# Design review: an antibody Fv against a DUF3168 domain-containing protein

This site on a DUF3168 domain-containing protein poses a problem of mixed chemistry. Its helices, strands and loops place hydrophobic side chains among both acidic and basic ones, so a binder has to cover nonpolar surface without burying charges that lack a partner.

Target: MTGRQAFAHDAVLALASDGDDRVPGGEITVALCGSWSHEPPCPLAPHHTGARRSGAELTLRLLFAAAPGDEARVRALIEEALARGEGADPNGVRTSWRLLRAGPSPVRPEERDHAEHLLRS

Starting Fv: VH: EVQLVQSGAEVKKPGSSVKVSCKASGYTSTSRLISWVRQAPGQGLEWMGVINIIIGVTNYAQKFQGRVTITADESTSTAYMELSSLRSEDTAVYYCARHRDYRRGGLDYWGQGTLVTVSS VL: NFMLTQPHSVSESPGKTVTISCTRSSGSITNGRVQWYQQRPGSAPTTVIYEDNKRPSGVPDRFSGSIDSSSNSASLTISGLKTEDEADYYCQSFDYSSETVVFGGGTKLTVL

Modelled complex:
Amino acid sequence: MTGRQAFAHDAVLALASDGDDRVPGGEITVALCGSWSHEPPCPLAPHHTGARRSGAELTLRLLFAAAPGDEARVRALIEEALARGEGADPNGVRTSWRLLRAGPSPVRPEERDHAEHLLRS
Amino acid sequence: EVQLVQSGAEVKKPGSSVKVSCKASGYTSTSRLISWVRQAPGQGLEWMGVINIIIGVTNYAQKFQGRVTITADESTSTAYMELSSLRSEDTAVYYCARHRDYRRGGLDYWGQGTLVTVSS
Amino acid sequence: NFMLTQPHSVSESPGKTVTISCTRSSGSITNGRVQWYQQRPGSAPTTVIYEDNKRPSGVPDRFSGSIDSSSNSASLTISGLKTEDEADYYCQSFDYSSETVVFGGGTKLTVL
């Protein structure tokens, strides 16, 4: 909370139609917070992952709150998780994908309220 | 050339605690998970727990819950395992090992092992 | 919450092929990637197979791994057996529901 700022990160994945759209976001949460669990707030970076499917592409939009000194670390963890190209749900059912592109982007004006909620988490 | 170097052998009395260290040196990968695995004489491998050294989250095997504490100092690339309330059946070689991958790639580098002997 | 069962021992002659099985007690073998470790006496384990069938750099191609969904098992196959292959072998998988590492009981390979 003290010293945290809001950030955004975008990604596009190639994901088969029978793949689980939630698994890539779950892998990011595991990378940042240690589990799929929604237990206590993520100490490193409270976050939200939005996912939208269009055909064989899954577009991810991440909002996260972090101390400015942690921004680069959080972005590296996000990109590493996505670059692995595989994840599993809590039952071990695997989903595979290919990371097509990813990068930082500005927080949008319409996301301001959501971003402020993450800062208070 | 990744190496995991563990602290030396220890002899402990029943009821005491032991703390074993594991320092990573050489080329380091992006892997952030260190597990502790023990092996009693003539027995198989027994997983004790894991730490994610970036975020500090641990998970312990149920058998050791309440007796084991795994910690890390990221600045020195060192993980620690403390086992309390020692009994003679805790006599074993204790290994640290680095995960190749977060949850699927297993353990790719192992420390040399630390013999802990629990005797009166 | 599953167990991995291995034969206690296997033996075979130099130059022959041996297969070590690893059977999962509940849930599908495919719900966790399987690793195989070799442990020589007095040494730490080393990886010979990871993620079902991949070999680390430096592991000879006579080591191979496979999965059999119908028997719910993984196998380590060592062809062209050499006396230096004599060791204990452990399979290992991951339990995603509890996020725990599960080892098989180990198999002593003797090369006669």

Nothing here is measured experimentally; structures and binding effects alike are computational predictions. Binder residues are marked VH or VL, and numbering runs sequentially along each chain. The starting Fv, which has no reliably modelled pose, is the initial working design.

## 1. VH R32S and VH V57I

The prediction for VH R32S with VH V57I lists their effect on binding as unfavorable. These positions lie in CDR-H1 and CDR-H2, but neither parent nor mutant docks convincingly, so contacts cannot explain the decline. Both substitutions are dropped.

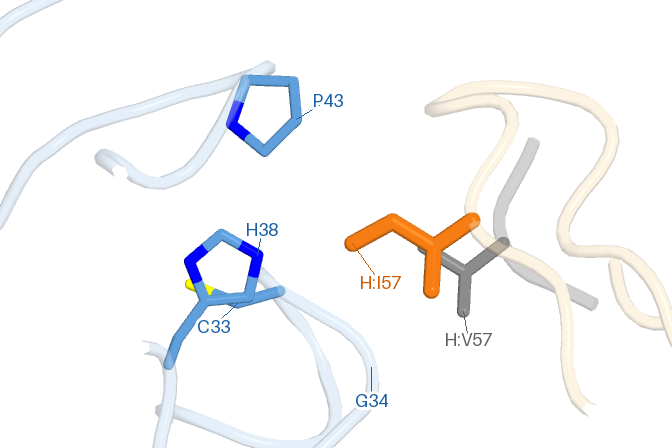
VH V57I is shown with the old side chain in gray, the new one in orange, and target C33, G34, H38 and P43 in blue. These views use one predicted model apiece and draw its polar contacts as dashes; the discussion ignores those that don't recur across predictions.

## 2. VH D101E and VL Y96E

It would seem that VH D101E with VL Y96E leaves predicted affinity lower. The mutant lengthens an acid in CDR-H3 and replaces an aromatic ring in CDR-L3 with another acid. The pose remains too uncertain to suggest a cause, and neither substitution is kept.

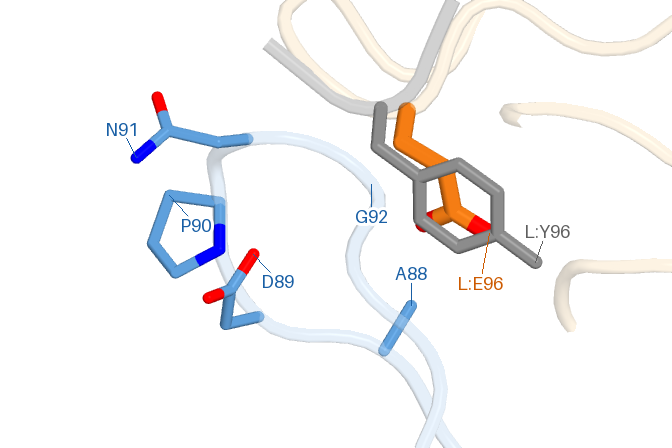
VL Y96E is shown with target A88, D89, P90, N91 and G92.

## 3. VL Y96W and VL S97W

Modelling places VL Y96W with VL S97W below the working design. Adjacent tryptophans add considerable bulk to CDR-L3 without producing a dependable pose to interpret. The starting sequence stays.

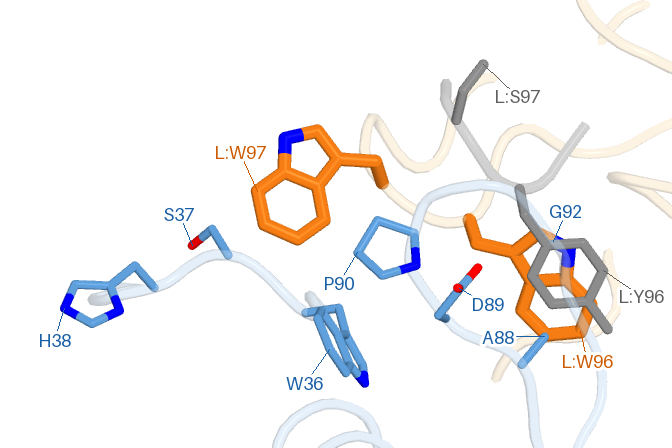
VL Y96W and VL S97W are shown with target W36, S37, H38, A88, D89, P90 and G92.

## 4. VH L33A

The computed effect of VH L33A on binding is strongly favorable. The Fv now adopts a credible pose, although the new CDR-H1 alanine makes no persistent contact with the target. The benefit is probably indirect: leucine may crowd neighboring loops or obstruct the approach. This mutant becomes the working design.

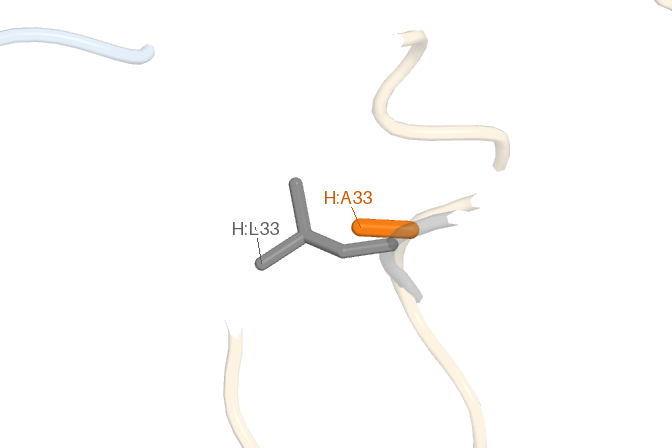
VH L33A is shown, with no target residue near enough to draw.

## 5. VL G32K and VL Y96L

VL G32K with VL Y96L appears to leave predicted affinity far lower. In the working design, VL G32 in CDR-L1 grazes target R94, while VL Y96 rests against target A88 and G92. The mutant has no reliable pose. Lysine may be repelled by the arginine, or leucine may fit poorly in place of a flat ring, but the effects cannot be separated. Both are discarded.

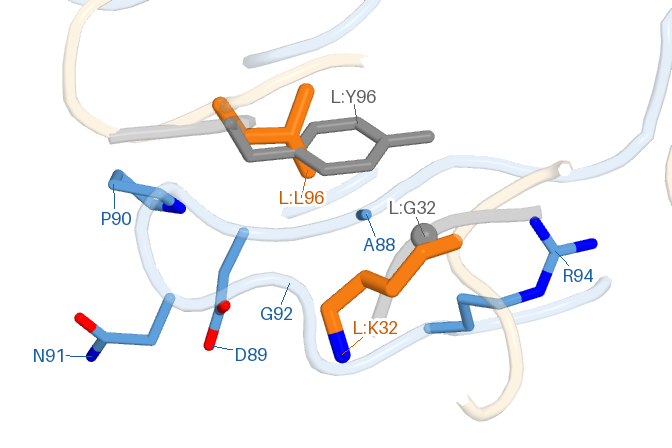
VL Y96L and VL G32K are shown with target A88, D89, P90, N91, G92 and R94.

## 6. VL S97I

The calculation puts VL S97I behind the working design. The serine forms a backbone-to-backbone hydrogen bond with target P90, whereas isoleucine only brushes target P90 and N91. Its branched side chain may disturb the loop geometry behind that bond.

The pose also shifts. VH I54 and VH I55 gain packing against target R73 and L44, respectively, and VH E74 pairs with target R73, but VH R103 loses its salt bridge to target E27. Serine is retained.

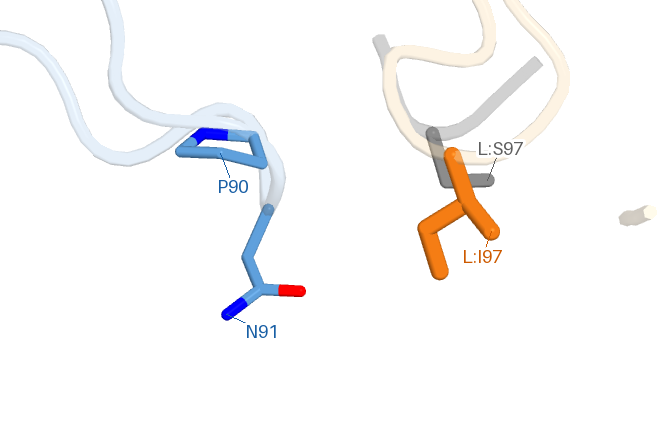
VL S97I is shown with target P90 and N91.

## 7. VH I55W and VL N31H

For VH I55W with VL N31H, the predicted effect on binding is unfavorable. In CDR-H2, tryptophan extends packing from target C33 to L32, L44 and L77 as well. In CDR-L1, histidine keeps the hydrogen bond to the target N91 backbone and the contact with target G92, adding V93.

Elsewhere, VH T30 meets target E80, VH E74 pairs with target R73, and VH R104 bonds to the target E86 backbone. However, VL S97 loses its bond to target P90, which may outweigh these gains. Neither substitution can be blamed alone, and neither is kept.

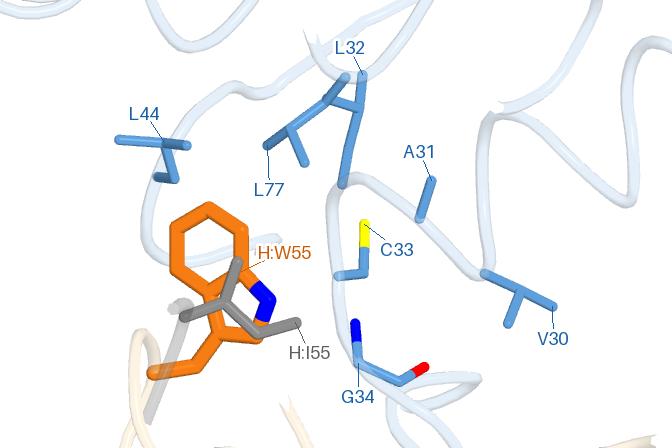
VH I55W is shown with target V30, A31, L32, C33, G34, L44 and L77.

## 8. VH R103F and VL D52E

It would seem that VH R103F with VL D52E lowers computed affinity. Phenylalanine preserves packing against target V30 and adds G34, but cannot reproduce the arginine's salt bridge to target E27. VL position 52, in CDR-L2, only skims target R94 with either acid.

New salt bridges join VH R104 to target E27 and VL E51 to target R84, and VH D101 gains packing against that arginine. Losing VH R103 is a plausible cause of the decline, though it is not isolated. The working design stands.

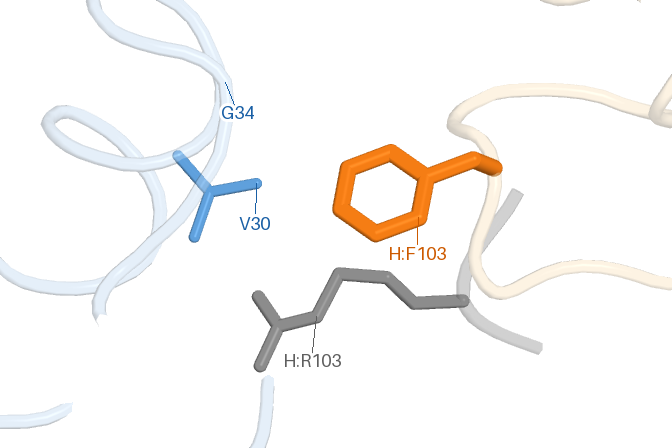
VH R103F is shown with target V30 and G34, with the old binder superimposed on the new pose.

## 9. VH G56R

Modelling places VH G56R about level with the working design. Neither residue at this CDR-H2 position engages the target consistently, which may explain why so large a change is tolerated. The mutant is not adopted.

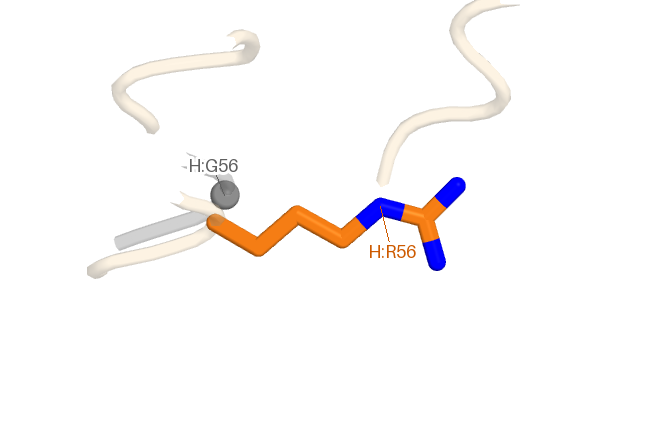
VH G56R is shown, with no target residue within drawing range.

## 10. VH D101N

The prediction for VH D101N lists its effect on binding as strongly unfavorable. Aspartate forms a salt bridge with target R84, and with asparagine the Fv no longer docks convincingly. Because the side chains are similar in size, the lost negative charge is the likely cause. Aspartate stays.

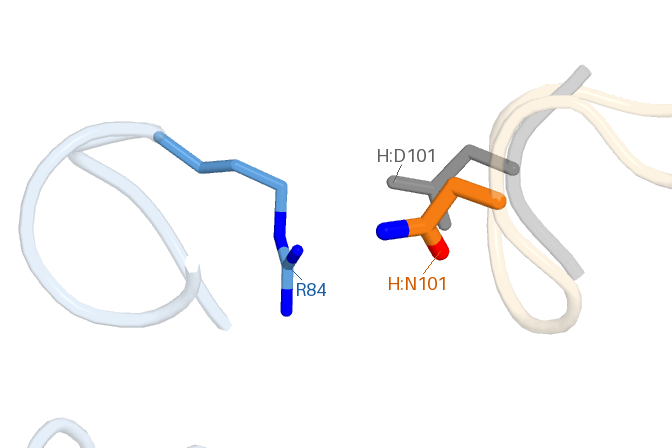
VH D101N is shown with target R84.

## 11. VL Y96N

VL Y96N appears to leave modelled affinity much lower. Tyrosine lies against target A88 and G92, and replacing it alone is enough to make the pose unreliable. These small target residues probably offer a shallow surface that a broad ring covers better than a short polar amide. Tyrosine is retained.

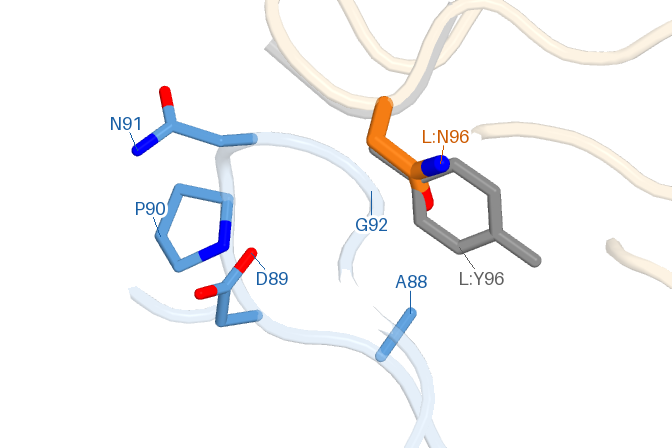
VL Y96N is shown with target A88, D89, P90, N91 and G92.

## 12. VH G56R and VH R100K

The calculation places VH G56R with VH R100K above the working design. Neither position holds a lasting target contact before or after, so contacts do not explain the gain. Since VH G56R alone is roughly neutral, the benefit presumably comes from the CDR-H3 lysine or from the combination. Both are carried forward.

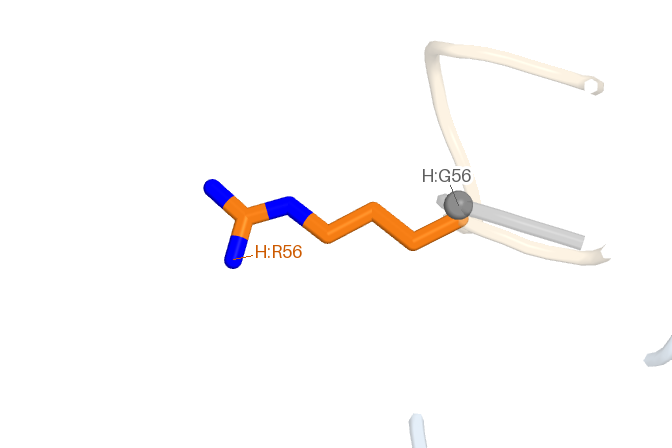
VH G56R is shown, with no target residue close enough to appear.

## 13. VL Y96G

The computed effect of VL Y96G on binding is strongly unfavorable. Tyrosine now covers target A88, P90 and G92, while glycine maintains no contact. VH R103 also loses its salt bridge to target E27 and its hydrogen bond to the target A88 backbone, and VH I54 trades packing against target L77 for R73.

New salt bridges from VH R56 to target D70 and VH E74 to target R73 do not compensate. The ring seems to help position the wider interface, and it stays.

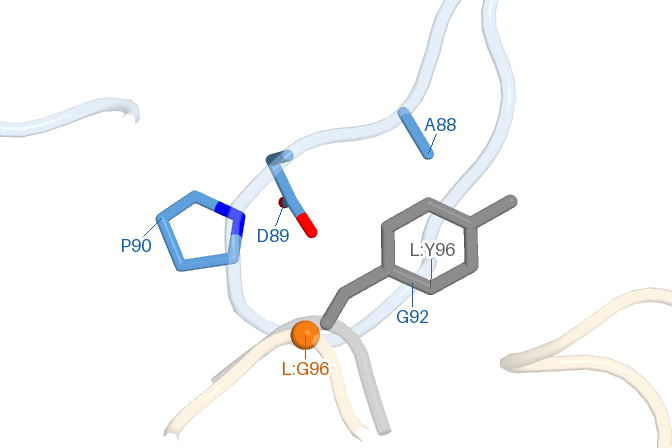
VL Y96G is shown with target A88, D89, P90 and G92.

## 14. VL N31R

It would seem that VL N31R leaves predicted affinity higher. Arginine preserves the hydrogen bond to the target N91 backbone and packing against target G92, while also reaching V93. Meanwhile, VH R104 loses its close contact with target R84, possibly easing repulsion between like charges. Histidine also reaches target V93 in mutant 7, so that contact alone may not account for the gain. The substitution joins the working design.

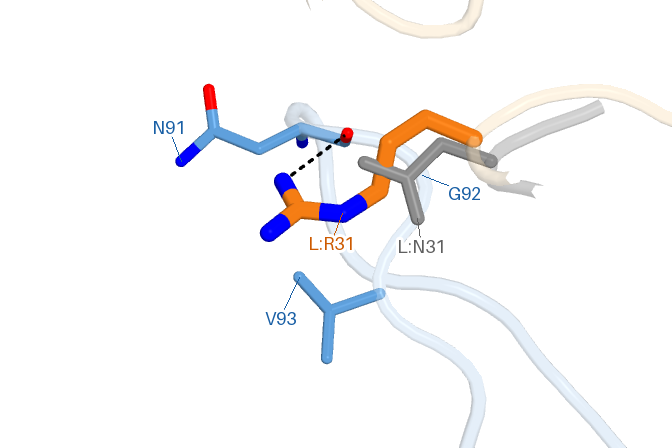
VL N31R is shown with target N91, G92 and V93.

## 15. VH V57S

Modelling puts VH V57S below the working design. Both residues make only glancing contact with target C33 and G34, but nearby VH I54 loses its backbone hydrogen bond to target R73 and its packing against target L77. Valine may therefore support the shape of CDR-H2, and it is kept.

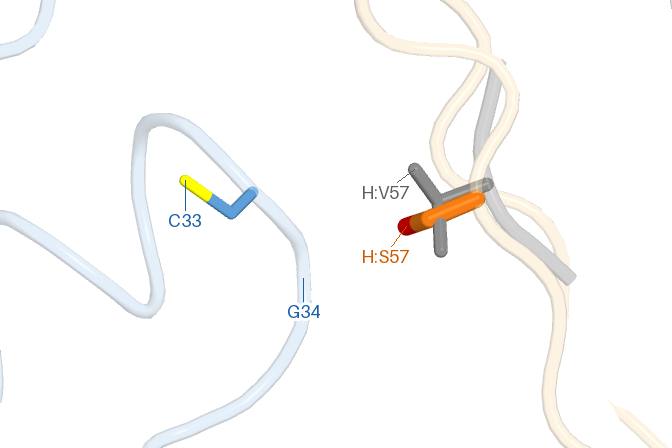
VH V57S is shown with target C33 and G34.

## The resulting design and what the target wants

The best design is mutant 14, carrying VH L33A, VH G56R, VH R100K and VL N31R. It is predicted to bind far better than the start, with moderate confidence in its interface.

Final Fv: VH: EVQLVQSGAEVKKPGSSVKVSCKASGYTSTSRAISWVRQAPGQGLEWMGVINIIIRVTNYAQKFQGRVTITADESTSTAYMELSSLRSEDTAVYYCARHKDYRRGGLDYWGQGTLVTVSS VL: NFMLTQPHSVSESPGKTVTISCTRSSGSITRGRVQWYQQRPGSAPTTVIYEDNKRPSGVPDRFSGSIDSSSNSASLTISGLKTEDEADYYCQSFDYSSETVVFGGGTKLTVL

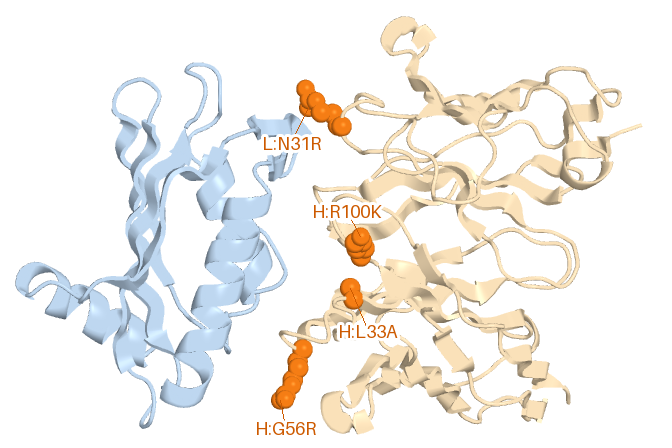
The whole final complex is shown with the target in pale blue, the binder in pale orange, and side chains that differ from the start as orange spheres.

The predictions favor complementary charges: an acid at VH 101 for target R84, arginine at VH 103 for target E27, and arginines at VH 104 and VL 33 for target E86. The last two rest on modelled contacts alone, and VL R33 also lies near the like-charged target R94.

Along target A88 to V93, they favor tyrosine at VL 96, arginine at VL 31, and serine at VL 97 with its backbone bond intact. Aliphatic side chains serve the hydrophobic surface, with VH I54 against target L77 and VH I55 against target L32, C33 and L44. Behind these contacts, the preference is for a small alanine at VH 33, valine at VH 57, and VH K100 alongside VH R56.

The predictions argue against neutralizing VH D101, removing the VL Y96 ring, or adding bulk at VL S97. Extra contacts deserve caution when they come at the cost of an existing salt bridge or backbone hydrogen bond.